# A nanobody against a GYD domain protein

The target was a GYD domain-containing protein from Gammaproteobacteria: MAMMFCVGTYSASAMKGFVANPTQDRKEIVKAMSASTGIELIDFQLTRGIFDFVAVVDGSIDQAMAVKIAVGSTGAFDQFHILEAFDITNAATLAQTTLQNYVPPQGK

The starting binder was this nanobody: QVQLQESGGGLVQAGGSLRLSCAASGRISSMAALGWYRQAPGKERELVATIYSNDRTDYADSVRGRFTIARDNAKNTVYLQMNSLNPEDTAVYYCNALRLNADLVTADYYWGQGTQVTVSS

The predicted pose of the binder on its target:
């Protein structure tokens, strides 16, 4: 299980739905929609800027991909990205081995 | 069009138990969420309990451990078992259902007419 951040943008058709139903609880709908995958919705926010929403979830990448595939099939999103949190320690440690053998082009 | 009808409300002494039922005219197995809300006089309606399509449940902190939501798809009914009732639980209790629209980002909501629960000291 891992913490993941789902971000994206809504399509024009989804925006029409929001205009038609402006008072619906978006977090509850997302929670109800994602329930069958078993993923846990920790938080959901509509945002301004380059993304229209951020969902904080806990689960497997397969569960998050199931949500992405389901909602992608509806045309409600123009973008949908899954950002998986990771522990940098292992990656940074491995990167040390690469740098131990590297001599920069400017130096010797 | 789904219609919801609550039953099982009434007068009960503090410490007692009551079971609310909500019968649906449509198939509750097609609902993304089913829930109970309550509204005391002069207060805003508040969420009490929700059950989702994967049978996970959420409860308001004030009822956690005392109330249990359950569904019976065969009887097309959702239940709220209320134990250890206290006078602060006095309210009109409403059944609620959420059906996802095909876009998976909007929903239809259905509400019952409500049933009165009164807890005496």
């Amino acid at each position: 299980m891992a913490m993941m951040f789902c971000v994206g943008t809504y399509s024009a058709s989804a925006m029409k739905g929001f205009v038609a139903n402006p008072t619906q609880d978006r977090k509850e709908i997302v929670k109800a929609m994602s329930a069958s995958t078993g993923i846990e919705l920790i938080d959901f926010q509509l945002t301004r800027g380059i993304f229209d929403f951020v969902a904080v979830v806990d689960g497997s990448i397969d569960q998050a991909m199931a949500v992405k595939i389901a909602v992608g099939s509806t045309g409600a999103f123009d973008q949908f990205h899954i950002l998986e949190a990771f522990d940098i320690t292992n990656a940074a440690t491995l990167a040390q081995t690469t740098l131990q053998n590297y001599v920069p082009p400017q130096g010797k | 069009q789904v219609q919801l009808q609550e039953s099982g409300g009434g007068l009960v002494q503090a410490g007692g138990s009551l079971r609310l039922s909500c019968a649906a005219s449509g198939r509750i197995s097609s609902m993304a969420a089913l829930g109970w809300y309550r509204q005391a006089p002069g207060k805003e309606r508040e969420l009490v309990a929700t059950i989702y399509s994967n049978d996970r449940t959420d409860y308001a902190d004030s009822v956690r451990g005392r109330f249990t939501i359950a569904r019976d798809n065969a009887k097309n009914t959702v239940y709220l078992q209320m134990n250890s009732l206290n006078p602060e639980d006095t309210a009109v209790y409403y059944c609620n259902a959420l059906r996802l629209n095909a876009d998976l980002v909007t929903a239809d909501y259905y509400w019952g007419q409500g049933t009165q629960v009164t807890v005496s000291s």

The site centred on a target helix bearing E28, I29, K31, A32, M33 and A35. The binder's CDR2 lay against that helix, while CDR3 extended to a largely nonpolar patch formed by target F18, A70, V71, T74, A76 and F77. Numbering is sequential along each chain and follows no antibody scheme. Every structure and binding outcome here was computed, and none was measured.

## CDR2 and the flanks of CDR3

The first design, Y52→K with L104→Y, was predicted to be strongly affinity-lowering. Y52 had hydrogen-bonded to target E28 and rested against K31 and A32, while L104 had met target A70, V71 and T74. The variant could not be placed reliably, and either edit might have been responsible, so the start remained the running best.

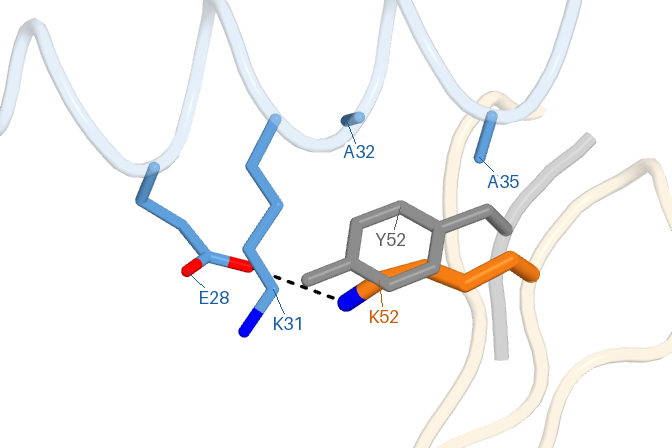
Y52→K beside target E28, K31, A32 and A35, with the old side chain gray, the new one orange and target residues blue, as in all close-ups. Only one of the repeated predictions is pictured each time, with dashes for its possible hydrogen bonds; the text goes by what most predictions agree on, which may be fewer bonds.

S53→F was modelled as highly unfavorable for binding. The serine had only grazed target A32, A35 and S36, and phenylalanine left the docking uncertain. A ring probably needed more room than the helix allowed.

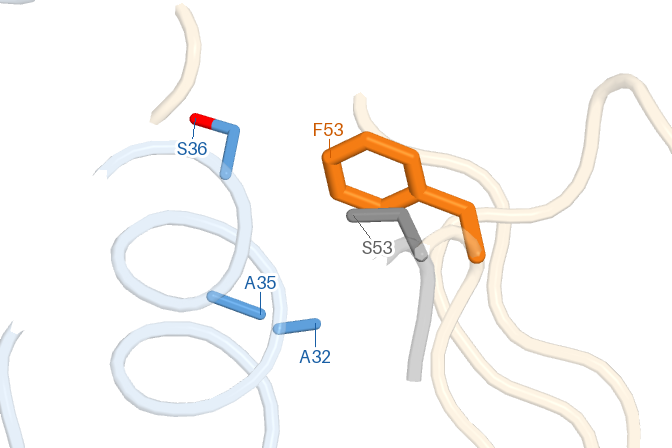
S53→F beside target A32, A35 and S36.

In a word, the prediction for T57→A with Y109→D was neutral. Position 57 had no lasting target contact either way, and aspartate only brushed target Q24, where tyrosine had rested. Binder L98 shifted from target A32 to I29, V105 reached target Y10, and Y52 lay less closely against E28. The ring at 109 seemed dispensable, but neither edit was kept.

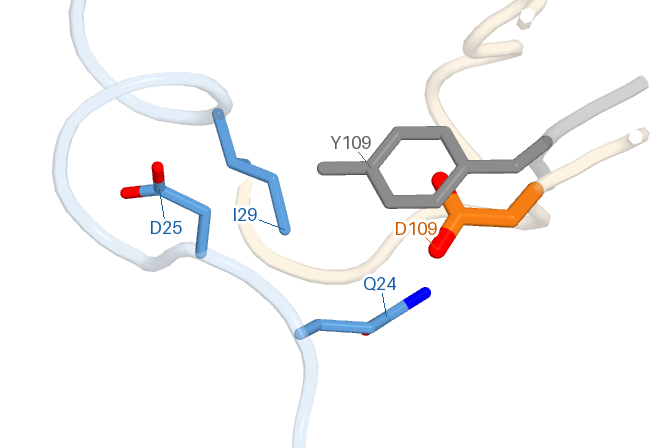
Y109→D near target Q24, D25 and I29.

Y52→L with A102→V was expected to lower affinity sharply. Leucine could not supply the tyrosine's hydrogen bond to target E28, and valine added bulk where A102 had skimmed target T74. No dependable complex emerged to separate these explanations.

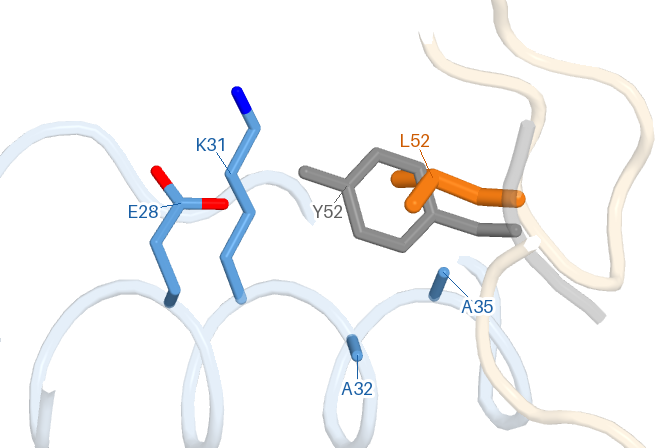
Y52→L beside target E28, K31, A32 and A35.

Y109→H was computed to be neutral for binding and was not adopted. Histidine made only glancing contact with target Q24, while binder L98 lost target A32 and V105 lost F18. Again, the tyrosine's contact with Q24 appeared to contribute little.

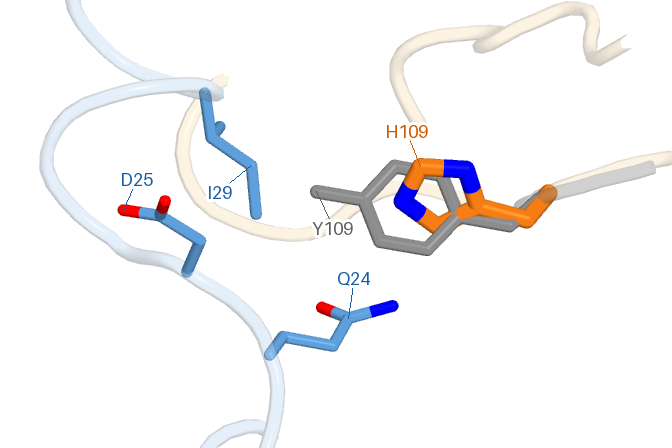
Y109→H near target Q24, D25 and I29.

## Along the central helix

The forecast for A33→M was, simply, much worse. Binder A33, in CDR1, had sat at the edge of contact with target E28 and A32. With methionine the binding mode was unresolved, perhaps because a long side chain crowded the helix.

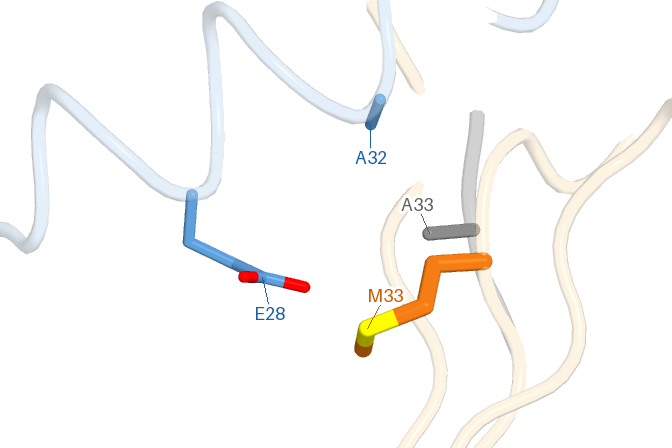
Binder A33→M beside target E28 and A32.

The design with Y52→F and L100→V was classed as strongly affinity-lowering in the prediction. Phenylalanine lacked the hydroxyl that had bonded to target E28, and valine shortened the side chain that had met target M33. With both changed and no trustworthy placement, the hydroxyl's own value remained unknown.

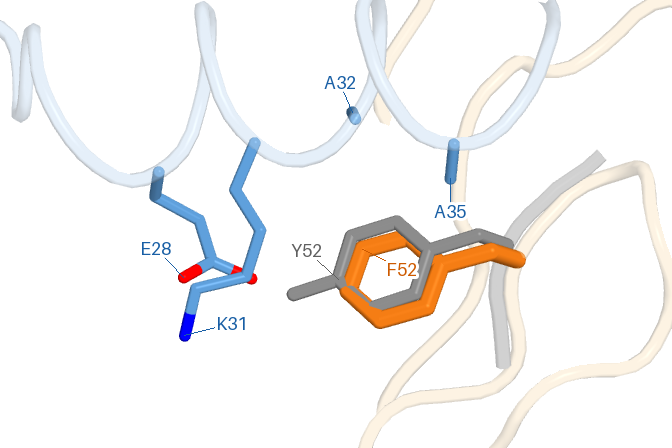
Y52→F beside target E28, K31, A32 and A35.

D58→S with A107→V was predicted to be very unfavorable for binding. D58 had formed a salt bridge with target K31, which serine could not replace. A107 had lain against target I29, its backbone bonded to Q24, and may have had no room for branching. The variant's position was uncertain, and neither edit could be singled out.

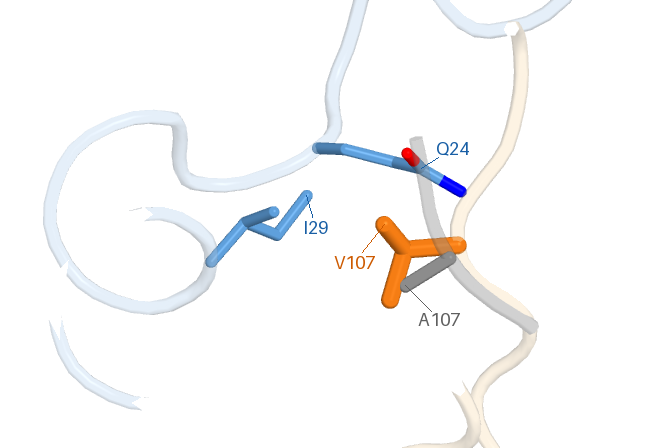
A107→V laid onto the earlier design's pose, with target Q24 and I29.

For L100→V alone, the computed verdict was far worse, again without a credible complex. Leucine had reached target M33, and the shorter, β-branched valine may have fallen short or altered the loop's shape. This edit could therefore have accounted for the earlier loss alongside Y52→F.

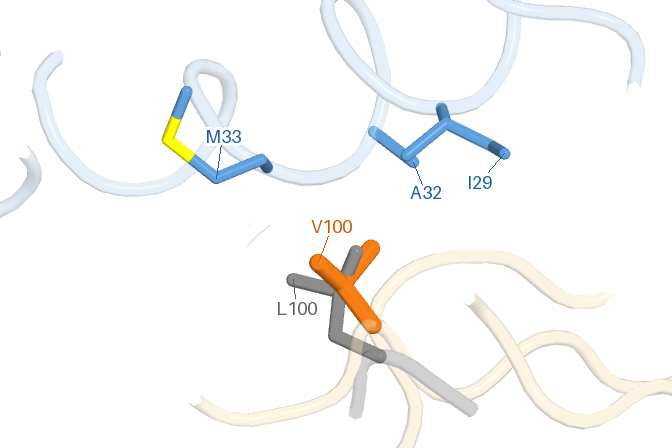
L100→V beside target I29, A32 and M33.

## Where CDR3 and CDR2 met the target's helices

T106→N was predicted to be affinity-enhancing and became the running best. Threonine had lain against target G17 and F18. Asparagine kept G17, gave up F18 and hydrogen-bonded to the backbone of target A14, suggesting that an amide suited this spot better than a short, branched side chain. Binder V105 also gained target Y10, although L98 lost target A32 and A107 lost its backbone bond to Q24.

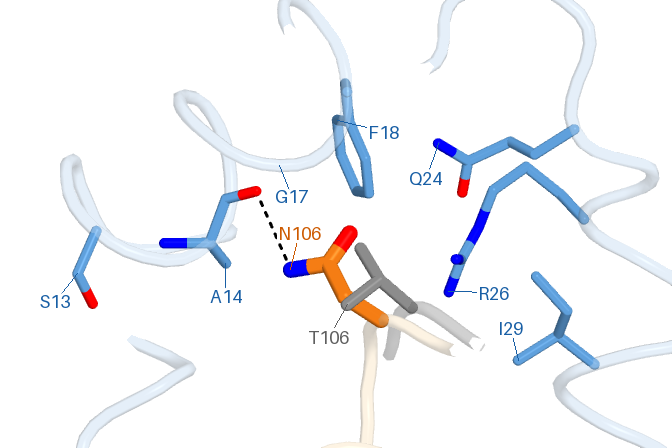
T106→N among target A14, G17, F18, Q24 and R26.

Y52→R was modelled as severely unfavorable for binding. In the running best, the tyrosine bonded to target E28 and covered K31, A32 and A35. Arginine might have paired with E28, yet it gave no reliable docking. Since lysine, leucine and phenylalanine had also appeared only in poorly scoring designs, the site plausibly needed ring and hydroxyl together, though only arginine was tested alone.

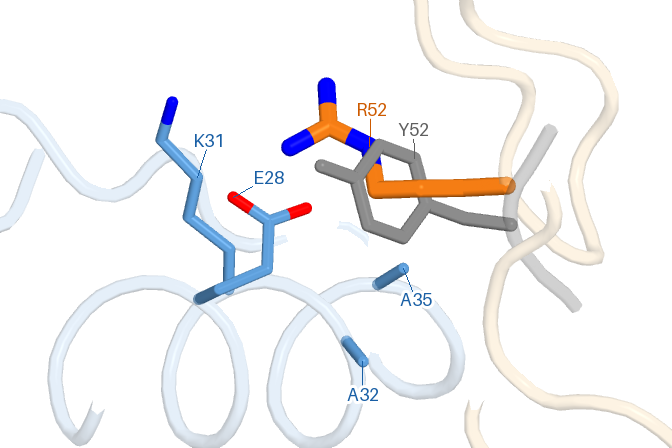
Y52→R beside target E28, K31, A32 and A35.

Summed up in a word, A33→S with Y109→F was predicted to be better, and both edits joined N106 in the running best. Serine, like alanine, just brushed target A32. Phenylalanine contacted target Q24 and I29, whereas the tyrosine had by then met only I29. Binder N106 gained a hydrogen bond to target R26, A107 recovered its bond to Q24, and L98 regained target A32, while Y52 eased away from E28 but kept its bond. CDR3 may have been better seated, but the credit belonged to the pair.

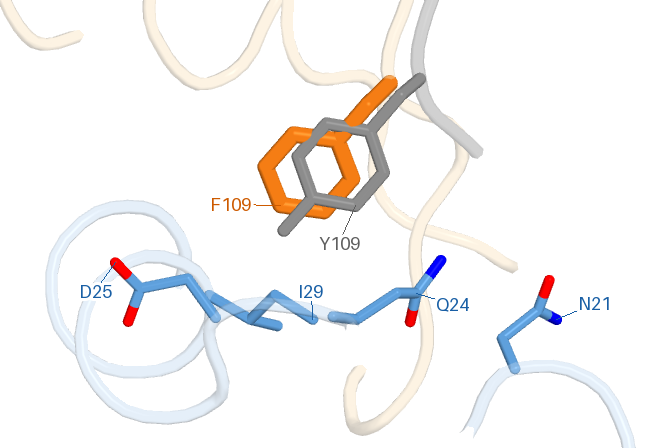
Y109→F near target N21, Q24, D25 and I29.

## CDR3 and its surroundings

A107→E was expected to be strongly affinity-lowering. Alanine had fitted against target I29 with its backbone bonded to Q24, and glutamate left the complex ill-defined. As with valine earlier, extra bulk was a likely problem, here compounded by a charge beside a nonpolar residue.

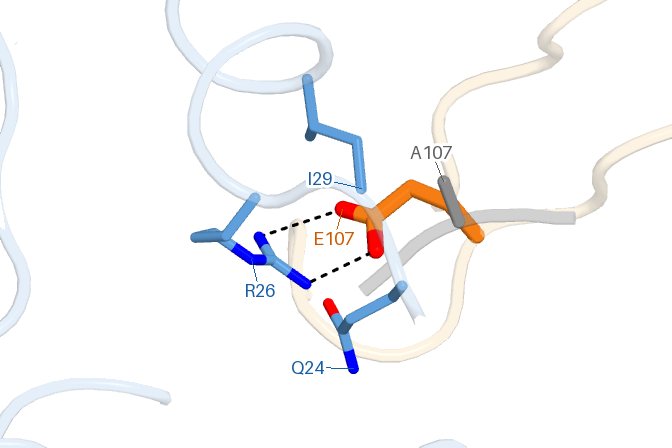
A107→E beside target Q24, R26 and I29.

L104→W with N106→S was computed to be very unfavorable for binding, with no convincing placement. Tryptophan, like tyrosine before it, may have been too large for leucine's place against target A70, V71 and T74. Serine also removed the amide that had bonded to target A14 and R26, so the cause was ambiguous.

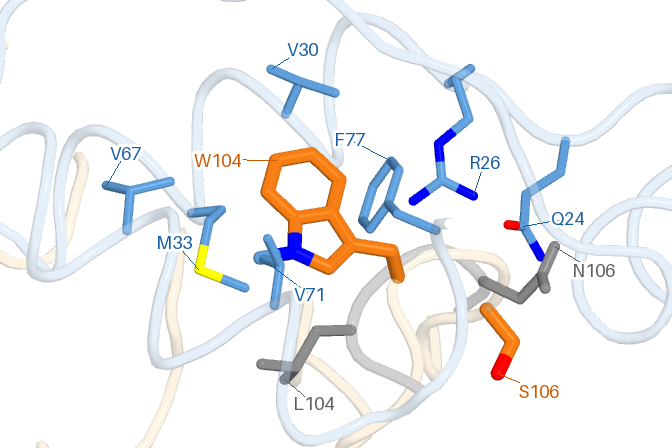
L104→W and N106→S, with target Q24, R26, M33, V71 and F77.

The short answer predicted for L100→F with D103→W was much worse. L100 had met target M33, and the backbone of D103 had bonded to target T74. A backbone bond needs no particular side chain, but the added rings could have distorted the loop. The uncertain model could not settle this.

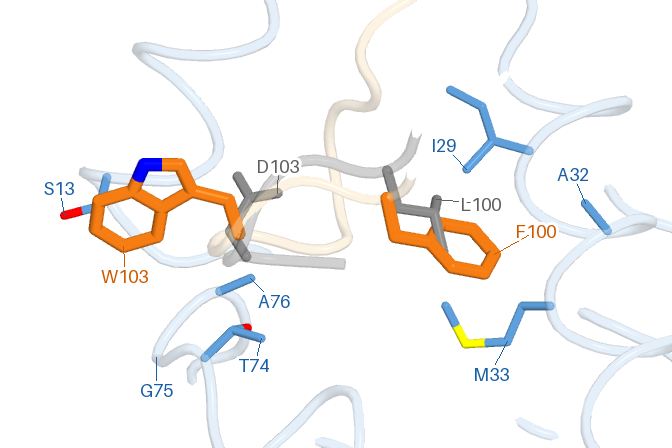
L100→F and D103→W, with target I29, A32, M33 and T74.

L98→T with L100→F was predicted to lower affinity steeply. Threonine lost the leucine's hold on target I29 and A32, while phenylalanine spread over I29, A32 and M33. Binder A32 parted from target A32, and the bonds from N106 to target R26 and from A107 to Q24 disappeared. The ring's wider coverage apparently did not make up for these losses.

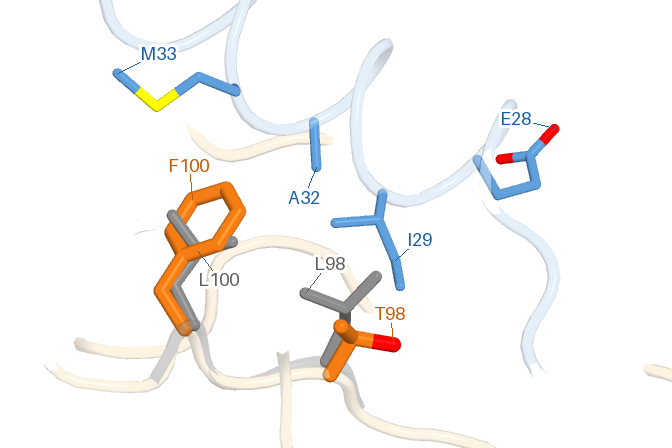
L98→T and L100→F beside target E28, I29, A32 and M33.

The double reversion N106→T with F109→Y was modelled as highly unfavorable for binding. Threonine returned to target G17 and F18 without the bonds to A14 and R26. Tyrosine kept target Q24 but lost I29, and L98 lost target A32. Only S33 now differed from the start, so the serine did not sustain the gains by itself.

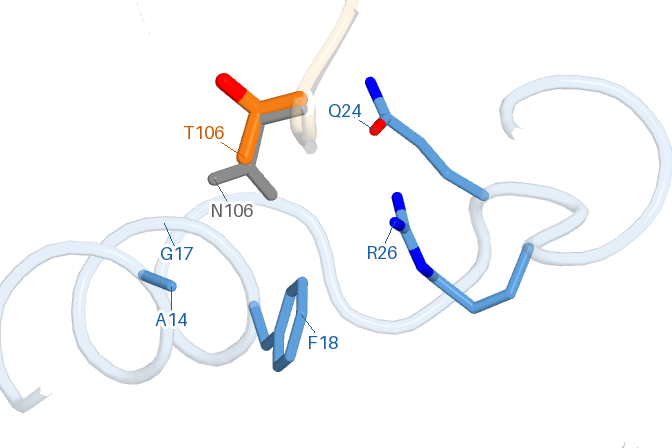
N106→T beside target A14, G17, F18, Q24 and R26.

For R56→K with N106→T, the one-word prediction was worse. Binder R56 had rested against target E40, which lysine did not steadily reach, and threonine again gave up the bonds to target A14 and R26. The drop was smaller than in the previous design, hinting that F109 helped, although the edit at 56 confounded the comparison.

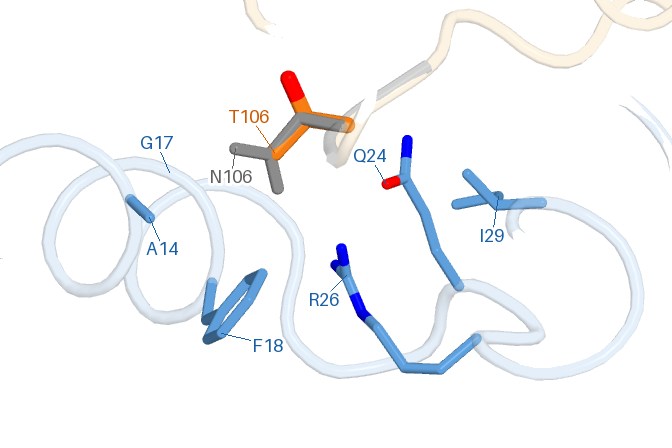
N106→T with target A14, G17, F18, Q24, R26 and I29.

## The whole interface

The best design overall carried A33→S, T106→N and Y109→F: QVQLQESGGGLVQAGGSLRLSCAASGRISSMASLGWYRQAPGKERELVATIYSNDRTDYADSVRGRFTIARDNAKNTVYLQMNSLNPEDTAVYYCNALRLNADLVNADFYWGQGTQVTVSS

It was predicted to bind better than the start, with moderate confidence in the modelled interface.

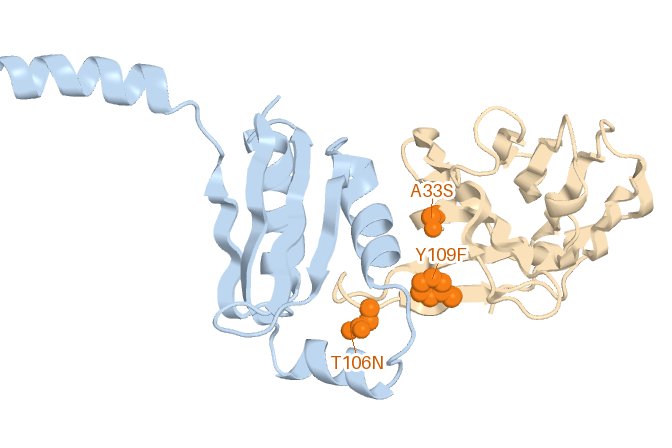
The final complex, with the target pale blue, the binder pale orange and side chains that differ from the start as orange spheres.

Along the target's central helix, the predictions favored keeping binder Y52 against E28 and K31, an acid at 58 opposite K31, and leucines at 98 and 100 over I29, A32 and M33. On the nonpolar patch, they favored keeping medium-sized aliphatic residues, L104 and the untested V105. The support for D58, L98 and L104 came only from paired edits.

The clearest predicted gain came from asparagine at 106, which could bond to the target's A14 backbone and R26. Position 109 was tolerant, with phenylalanine favored in combination with S33. The predictions argued for small side chains at 33, 53 and 107, and against replacing Y52, shortening L100 or adding large rings at positions 100 to 104.